The target is a DUF1508 domain-containing protein from Avrilella dinanensis, and the starting design is a 74-residue minibinder.

Target sequence: MATFVITKNAHGKYKLAYHDYKGTAIAVGGALESKEECFLVIDEFKQDFHRADISSLRTPKDQHYFQMQLDEEVIFKSRKFNTLLRMEKALEDFKKNFVPSEVLDFTENIFEPHT

Starting binder: DEFFELSFFSTQEILELFRELLENLDYEGAEEILIRIQRHIENPEGYSEKQIKRMKRIRSFFSRMKENWIEDNQ

Computed backbone of the complex, before any changes:
Amino acid sequence: MATFVITKNAHGKYKLAYHDYKGTAIAVGGALESKEECFLVIDEFKQDFHRADISSLRTPKDQHYFQMQLDEEVIFKSRKFNTLLRMEKALEDFKKNFVPSEVLDFTENIFEPHT
Amino acid sequence: DEFFELSFFSTQEILELFRELLENLDYEGAEEILIRIQRHIENPEGYSEKQIKRMKRIRSFFSRMKENWIEDNQ
Repeated sequence: MATFVITKNAHGKYKLAYHDYKGTAIAVGGALESKEECFLVIDEFKQDFHRADISSLRTPKDQHYFQMQLDEEVIFKSRKFNTLLRMEKALEDFKKNFVPSEVLDFTENIFEPHT
Repeated sequence: DEFFELSFFSTQEILELFRELLENLDYEGAEEILIRIQRHIENPEGYSEKQIKRMKRIRSFFSRMKENWIEDNQ
């Protein structure tokens, strides 16, 4: 099952990462001000994906990546891929599998006893 | 030879450690983290049902990452 992972950076901002069903990090979004915004961004993106603008981009080092925009705002930017084919396969996996994905929250200390 | 308690680290720190172990192809270290998570799941005193459910989901996620990493490096 594909998974959105929520983490918090050193500045207290919240980051999103999409992982495919094998656990490979494919794309990232954020930084957001709260965990609630992360859930809203994920829910909005699932509802509105049909109108998202998907761009295929190339770096000066001949690597490939995609990004996805809603209303001219970049929501997700992928990792860099060494070939166009690998990028395209990752994009197709994202498009197929992100709607049923679960969300994992790594911002809490779940191993602390009852607090 | 690191002795640590998972309860002394943020879940995100554990994720970062797990990724570092996989990047160094240290599958025994990665497996040790999975075993430690499983111990908490099997000894649930002091944890809510919600925490245990999250531990199970996180263990499953880490296990898939490790399997993928092994497969990709063969």

All structures and outcomes here come from a prediction model rather than measurement, and real binding may differ.

The binder uses three helices to hold the target's C-terminal stretch. Binder residues L6, I14, I37, H40, Y47 and M55 surround target F111, while binder T11, L15, I58, F61 and F62 gather around target F106. The third helix also reaches the target's strands, where binder R57 forms a salt bridge with target E102. Each mutant alters the binder and is compared with its parent, the best design so far.

## F62R

Binder F62, in the third helix, rests against target F106. With arginine in its place, predicted affinity is far lower, and the mutant has no reliable placement on the target. The likely cause is a charged group where a nonpolar ring met another ring.

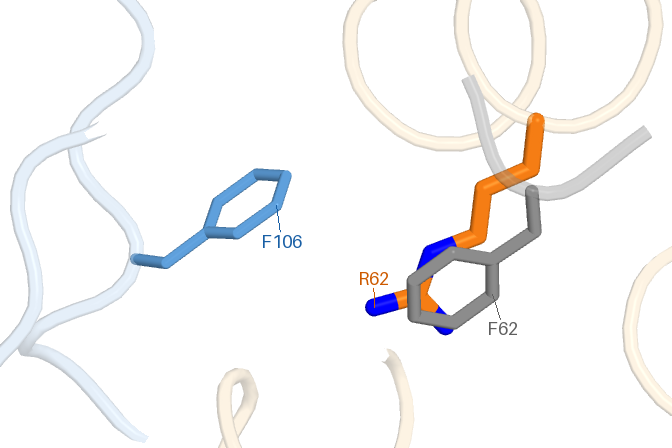
The F62R change beside target F106, with the old side chain in gray, the new one in orange and the target in blue. The close-ups each come from a single predicted structure, whose polar contacts are dashed; the description keeps to bonds found in a majority of the models.

## L15K

L15K replaces a first-helix leucine that also touches target F106. The mutant underperforms badly in silico, and no convincing complex emerges. Lysine is long enough to fill the space, but its charged tip probably suits the aromatic surface poorly.

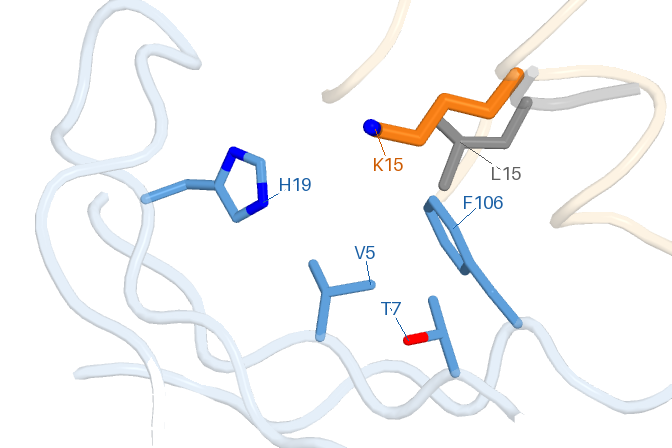
L15K with target V5, T7, H19 and F106.

## L6W, T11I and H40I

In the parent, L6 and H40 contact target F111, while T11 touches target F106 and I110 and hydrogen bonds to the backbone of target E108 and I110. The triple mutant is predicted to bind more weakly, and its position is uncertain. Isoleucine lacks threonine's hydroxyl, which may matter, but none of the changes can be singled out.

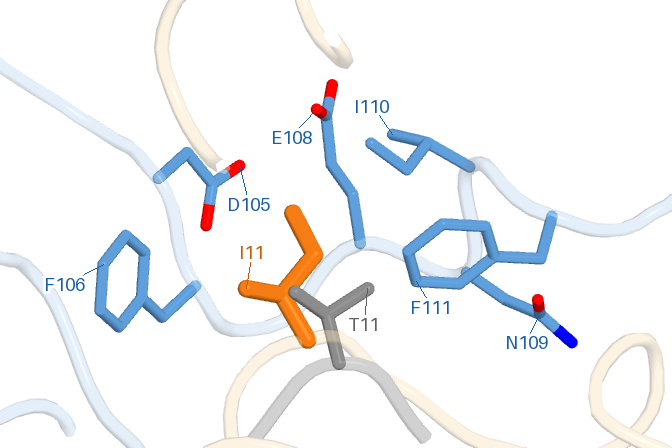
T11I among target F106, E108, N109 and I110.

## Q51L

Leucine replaces third-helix Q51, which hydrogen bonds to the backbone of target I110 and E112. Predicted affinity is essentially unchanged, and the parent is kept. L51 lies against target I110 without those bonds. Nearby, binder Y47 shifts from target F111 toward H114, and binder S7 meets target P113, so new packing may offset the lost polar contacts.

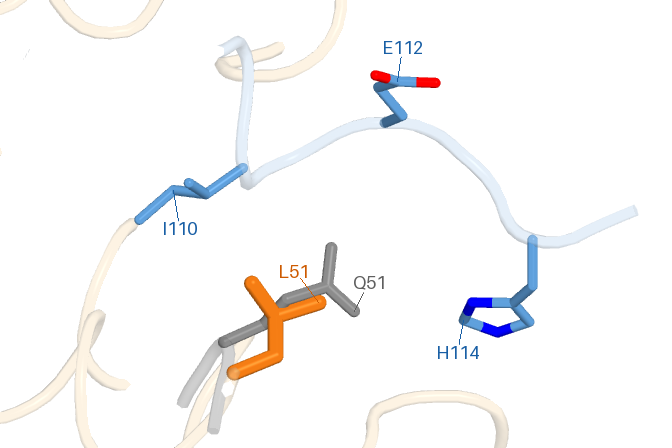
Q51L near target I110, E112 and H114.

## N68D

N68D puts an acid at the far end of the third helix, where asparagine leans on target K22. The modelled interface deteriorates, leaving no dependable binding geometry. Aspartate might be expected to pair with that lysine, and the contacts do not explain the loss.

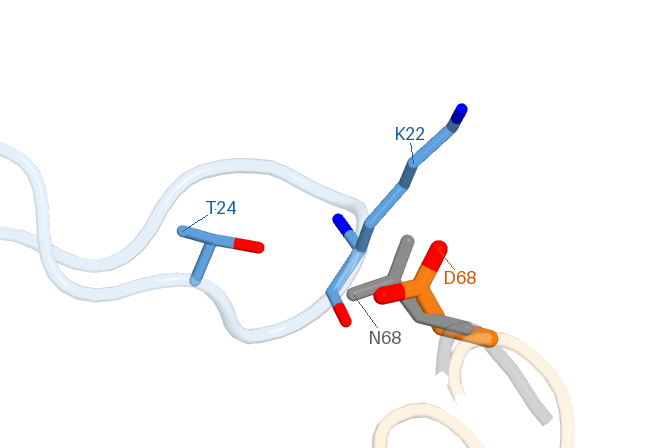
N68D alongside target K22 and T24.

## L6A

Binder L6 reaches target F111 from the N-terminal loop and is here shortened to alanine. This mutant underperforms the parent in silico. A6 only grazes the ring, and binder Q51 and R54 lose contacts with target I110, although binder F9 gains a backbone hydrogen bond to target N109. Alanine seems too short to cover this side of target F111.

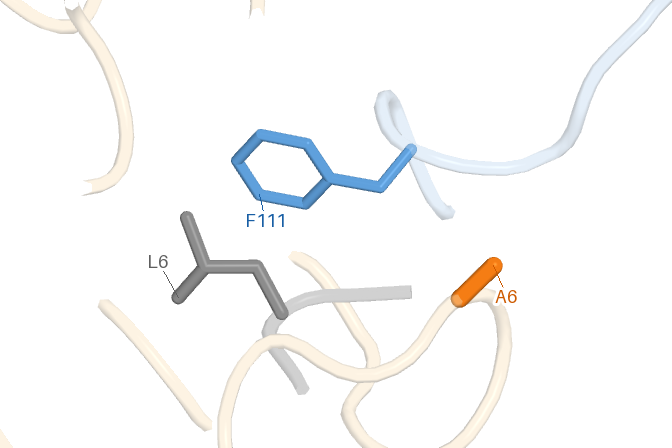
L6A and target F111, with the parent binder superimposed on the new pose.

## L6I, I14L and R64K

Binder L6 and I14 both contact target F111, whereas R64 only brushes target M1, T3, Y21, K22 and E102. With all three changed, predicted affinity is lower and the binder cannot be placed with confidence. Each change preserves chemical class, so side-chain shape may matter, though the responsible position is unresolved.

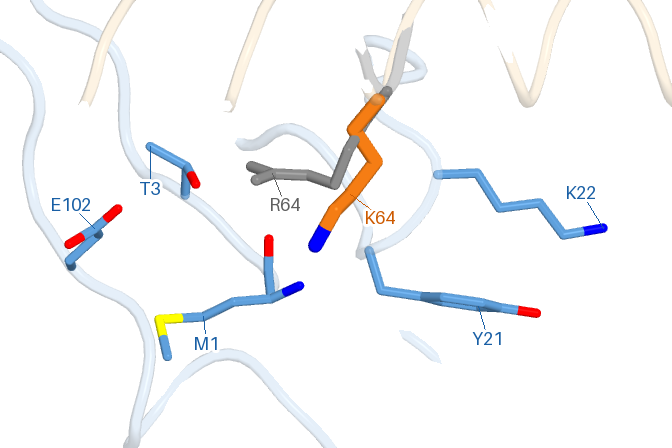
R64K with target M1, T3, Y21, K22 and E102.

## K50H

Histidine replaces K50, which sits early in the third helix and makes no lasting contact with the target. The modelled interface improves greatly, and this mutant becomes the parent. H50 both hydrogen bonds to target E108 and rests against it. A compact ring probably holds that contact more steadily than a flexible lysine can.

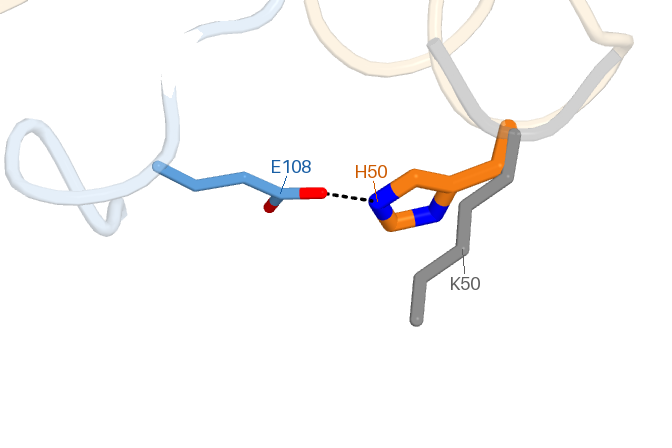
K50H next to target E108.

## L6M, I14V and L15M

These changes affect binder L6 and I14, both on target F111, and binder L15, on target F106. The mutant is predicted to bind much more weakly. The new side chains keep those partners, and M15 also reaches target H19. However, binder T11 loses a hydrogen bond to target N109, and binder Q12 loses its bonds to the backbone of target K8 and F106. Together the changes may unseat the start of the first helix.

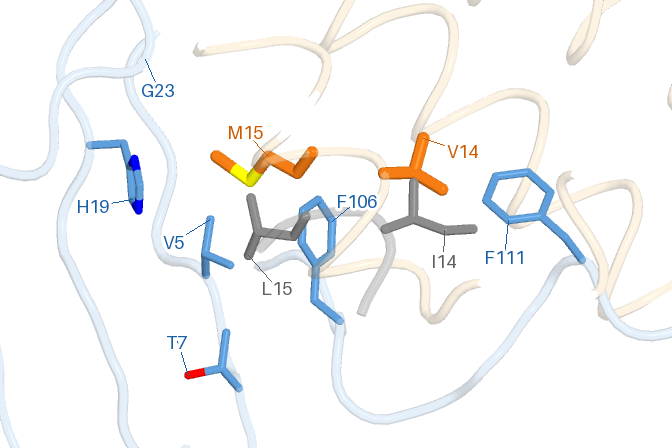
L15M and I14V with target residues including H19, F106 and F111.

## I14L

Here I14L is made alone, at the first-helix position facing target F111. Predicted affinity is much lower. L14 still touches the ring, so the contacts offer no explanation. Isoleucine's particular length and branching may fit this site or the binder's own core better.

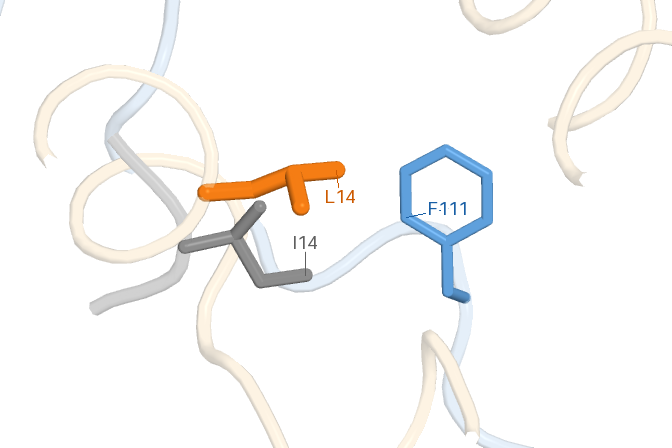
I14L against target F111.

## S7D

Aspartate replaces S7, a loop residue that lightly brushes target F111, E112 and P113. The mutant underperforms in silico. D7 remains just as peripheral, and repulsion from the acidic target E112 is a possible cause that the contacts do not establish.

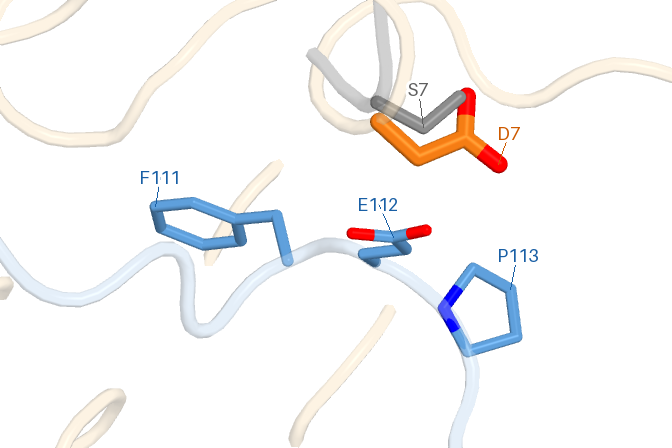
S7D beside target F111, E112 and P113.

## F61K

F61K removes a third-helix ring that spans target T3, V5, H19, L104 and F106. The modelled interface deteriorates sharply, with no trustworthy bound arrangement. A slender, charged lysine is presumably a poor cover for this broad, largely nonpolar patch.

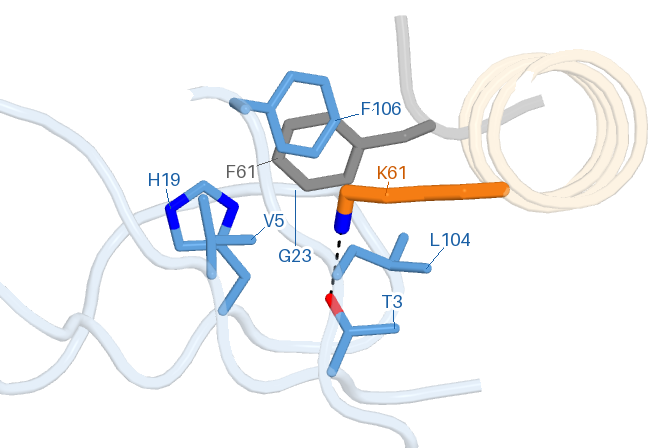
F61K among target T3, V5, H19, L104 and F106.

## I37S

Binder I37 meets target F111 from the second helix. With serine there, the binder is predicted to bind far more weakly. S37 still contacts the ring and binder T11 gains packing with target I110, but the hydrogen bonds from binder T11 to target N109 and from binder H50 to target E108 disappear. A small polar residue likely leaves target F111 less well enclosed.

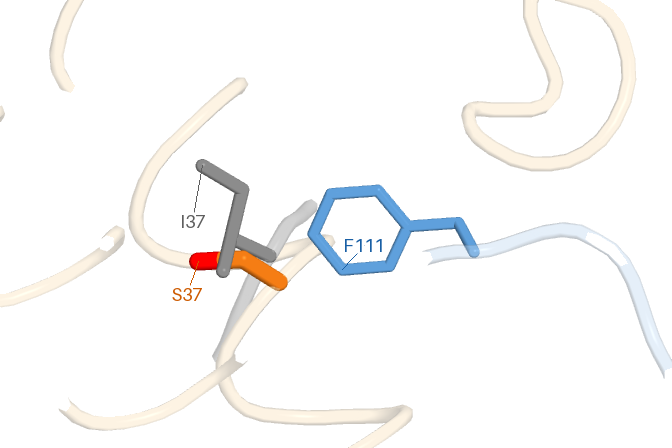
I37S facing target F111.

## L6D, R57Y and R64H

In the parent, L6 touches target F111, R57 pairs with target E102 and lies on target L104, and R64 hydrogen bonds to the backbone of target Y21. The triple mutant underperforms severely in silico and has no well-defined placement. Charge beside the aromatic ring and loss of the salt bridge are both plausible causes, but they cannot be separated from each other or from R64H.

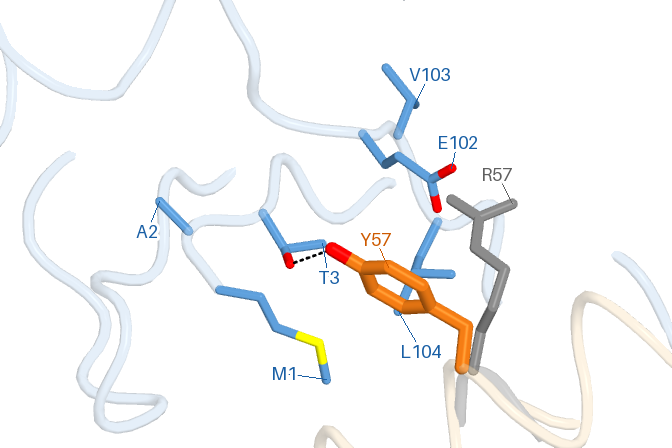
R57Y with target residues including E102, V103 and L104.

## R54Q

Glutamine replaces third-helix R54, which forms a salt bridge with target E108, bonds to the backbone of target V103 and touches target I110. Predicted affinity is higher, and R54Q joins K50H in the parent. Q54 keeps only the contact with target I110, while binder T11 gains packing against target I110 and F111. The smaller side chain may let the target loop settle closer, outweighing the lost salt bridge.

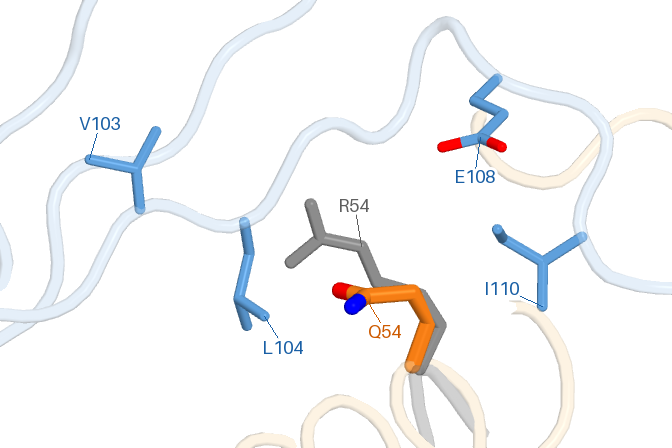
R54Q near target V103, L104, E108 and I110.

## N68L

Binder N68 now touches target K22 and hydrogen bonds to target T24. When it becomes leucine, the modelled interface deteriorates. L68 contacts both residues but cannot form that bond, and binder T11 loses its packing with target I110. A bulky nonpolar group may be ill suited to this polar loop.

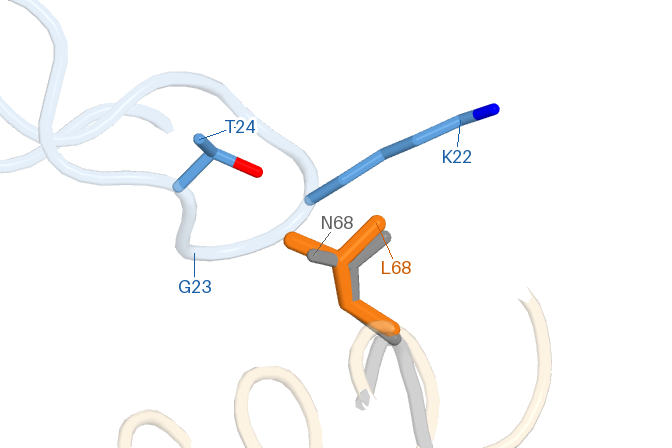
N68L beside target K22, G23 and T24.

## H40L, E49K and N68G

In the parent, H40 only skims target F111, E49 has no persistent target partner, and N68 contacts target K22 and T24. The mutant outperforms the parent in silico, and all three changes are carried forward. L40 now presses on target F111, K49 stays free, and G68 hardly reaches target K22. Binder H50 and Q51 also gain contacts along target E108 to I110. Better nonpolar cover of the ring is an attractive explanation, but no change is tested alone.

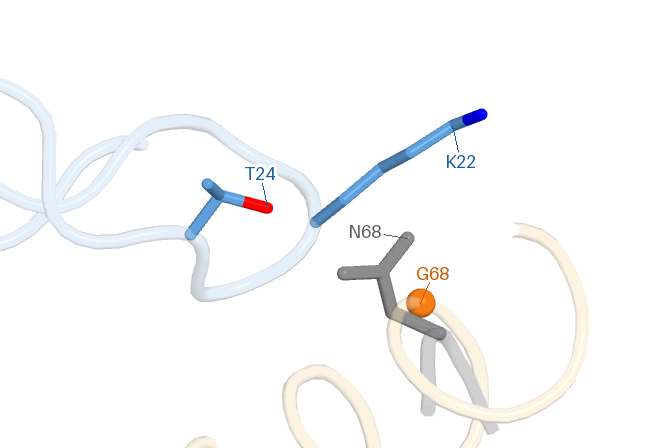
N68G with target K22 and T24.

## T11K, G46T and R57H

Binder T11 nestles among target F106, I110 and F111 and bonds to the backbone of target E108 and I110. Binder G46 shares a backbone hydrogen bond with target H114, and binder R57 engages target E102, V103 and L104. With all three replaced, predicted affinity is far lower. K11 bonds to the backbone of target D105 instead, H57 retains only target L104, and T46 keeps its bond while adding target P113. Binder I37 also leaves target F111. The lost polar contacts may contribute, though the effects are confounded.

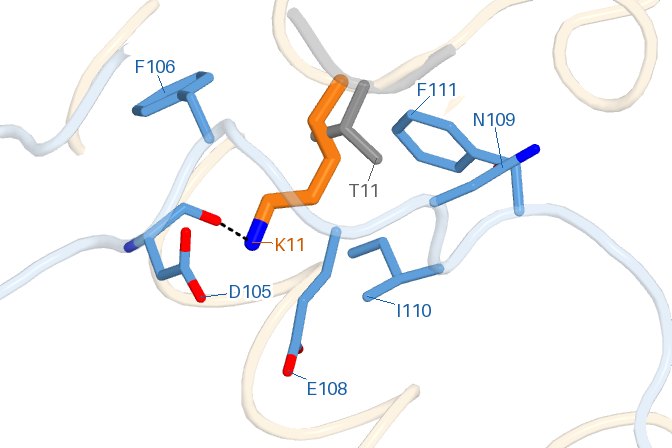
T11K among target D105, F106, E108, I110 and F111.

## Q51Y

Tyrosine replaces Q51, which in this parent hydrogen bonds to target H114 and to the backbone of target N109, I110 and E112. The mutant is predicted to bind more weakly, so the parent stands. Y51 lies against target E108, I110 and H114 without those bonds, and binder H50 and I58 lose packing with target E108 and F111, respectively. Since leucine is tolerated in the starting design, tyrosine's bulk may matter as much as the missing bonds.

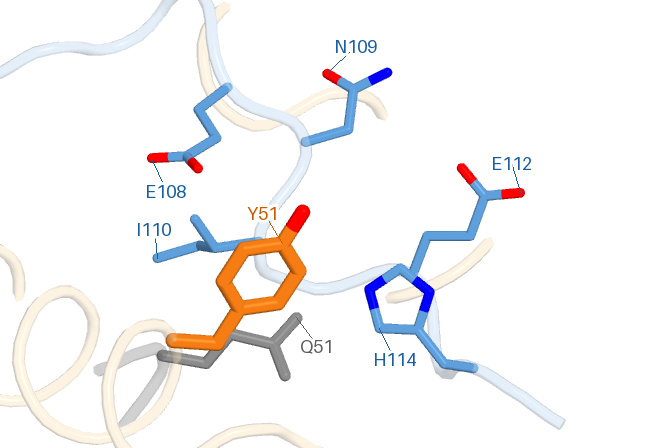
Q51Y with target E108, N109, I110, E112 and H114.

## The resulting design

The best design carries H40L, E49K, K50H, R54Q and N68G. It is predicted to bind far more tightly than the starting design, and its interface is modelled with confidence.

Final binder: DEFFELSFFSTQEILELFRELLENLDYEGAEEILIRIQRLIENPEGYSKHQIKQMKRIRSFFSRMKEGWIEDNQ

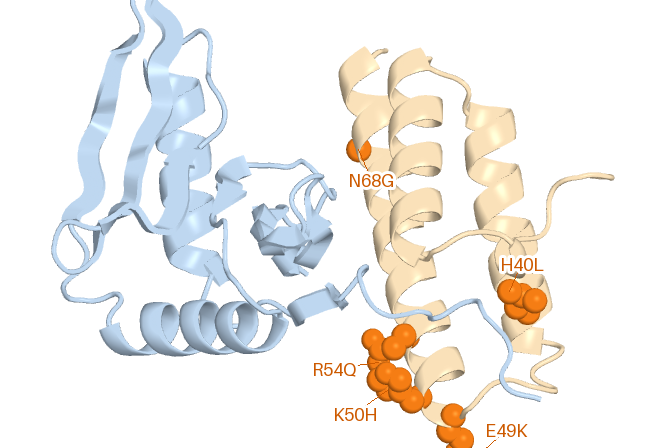
The whole final complex, with the target in pale blue, the binder in pale orange and side chains that differ from the start as orange spheres.

## What the target favors

The predictions favor close nonpolar packing around two target rings. Target F106 is served by binder L15, I58, F61 and F62, with F61 also covering the neighboring strands. Target F111 is enclosed by binder L6, I14, I37, L40, Y47 and M55. Shape appears to count as well as hydrophobicity, since isoleucine is strongly preferred to leucine at binder position 14.

Around this core, the favored design uses polar side chains: binder T11, Q12 and Q51 bond to the target backbone, H50 meets target E108, and R57 pairs with target E102. Histidine at binder position 50 and glutamine at 54 are the individually supported gains, while L40, K49 and G68 are supported only as a set.

The predictions disfavor positive charge at binder positions 15, 61 and 62, small side chains at 6 and 37, aspartate at 7, tyrosine at 51, and aspartate or leucine at 68.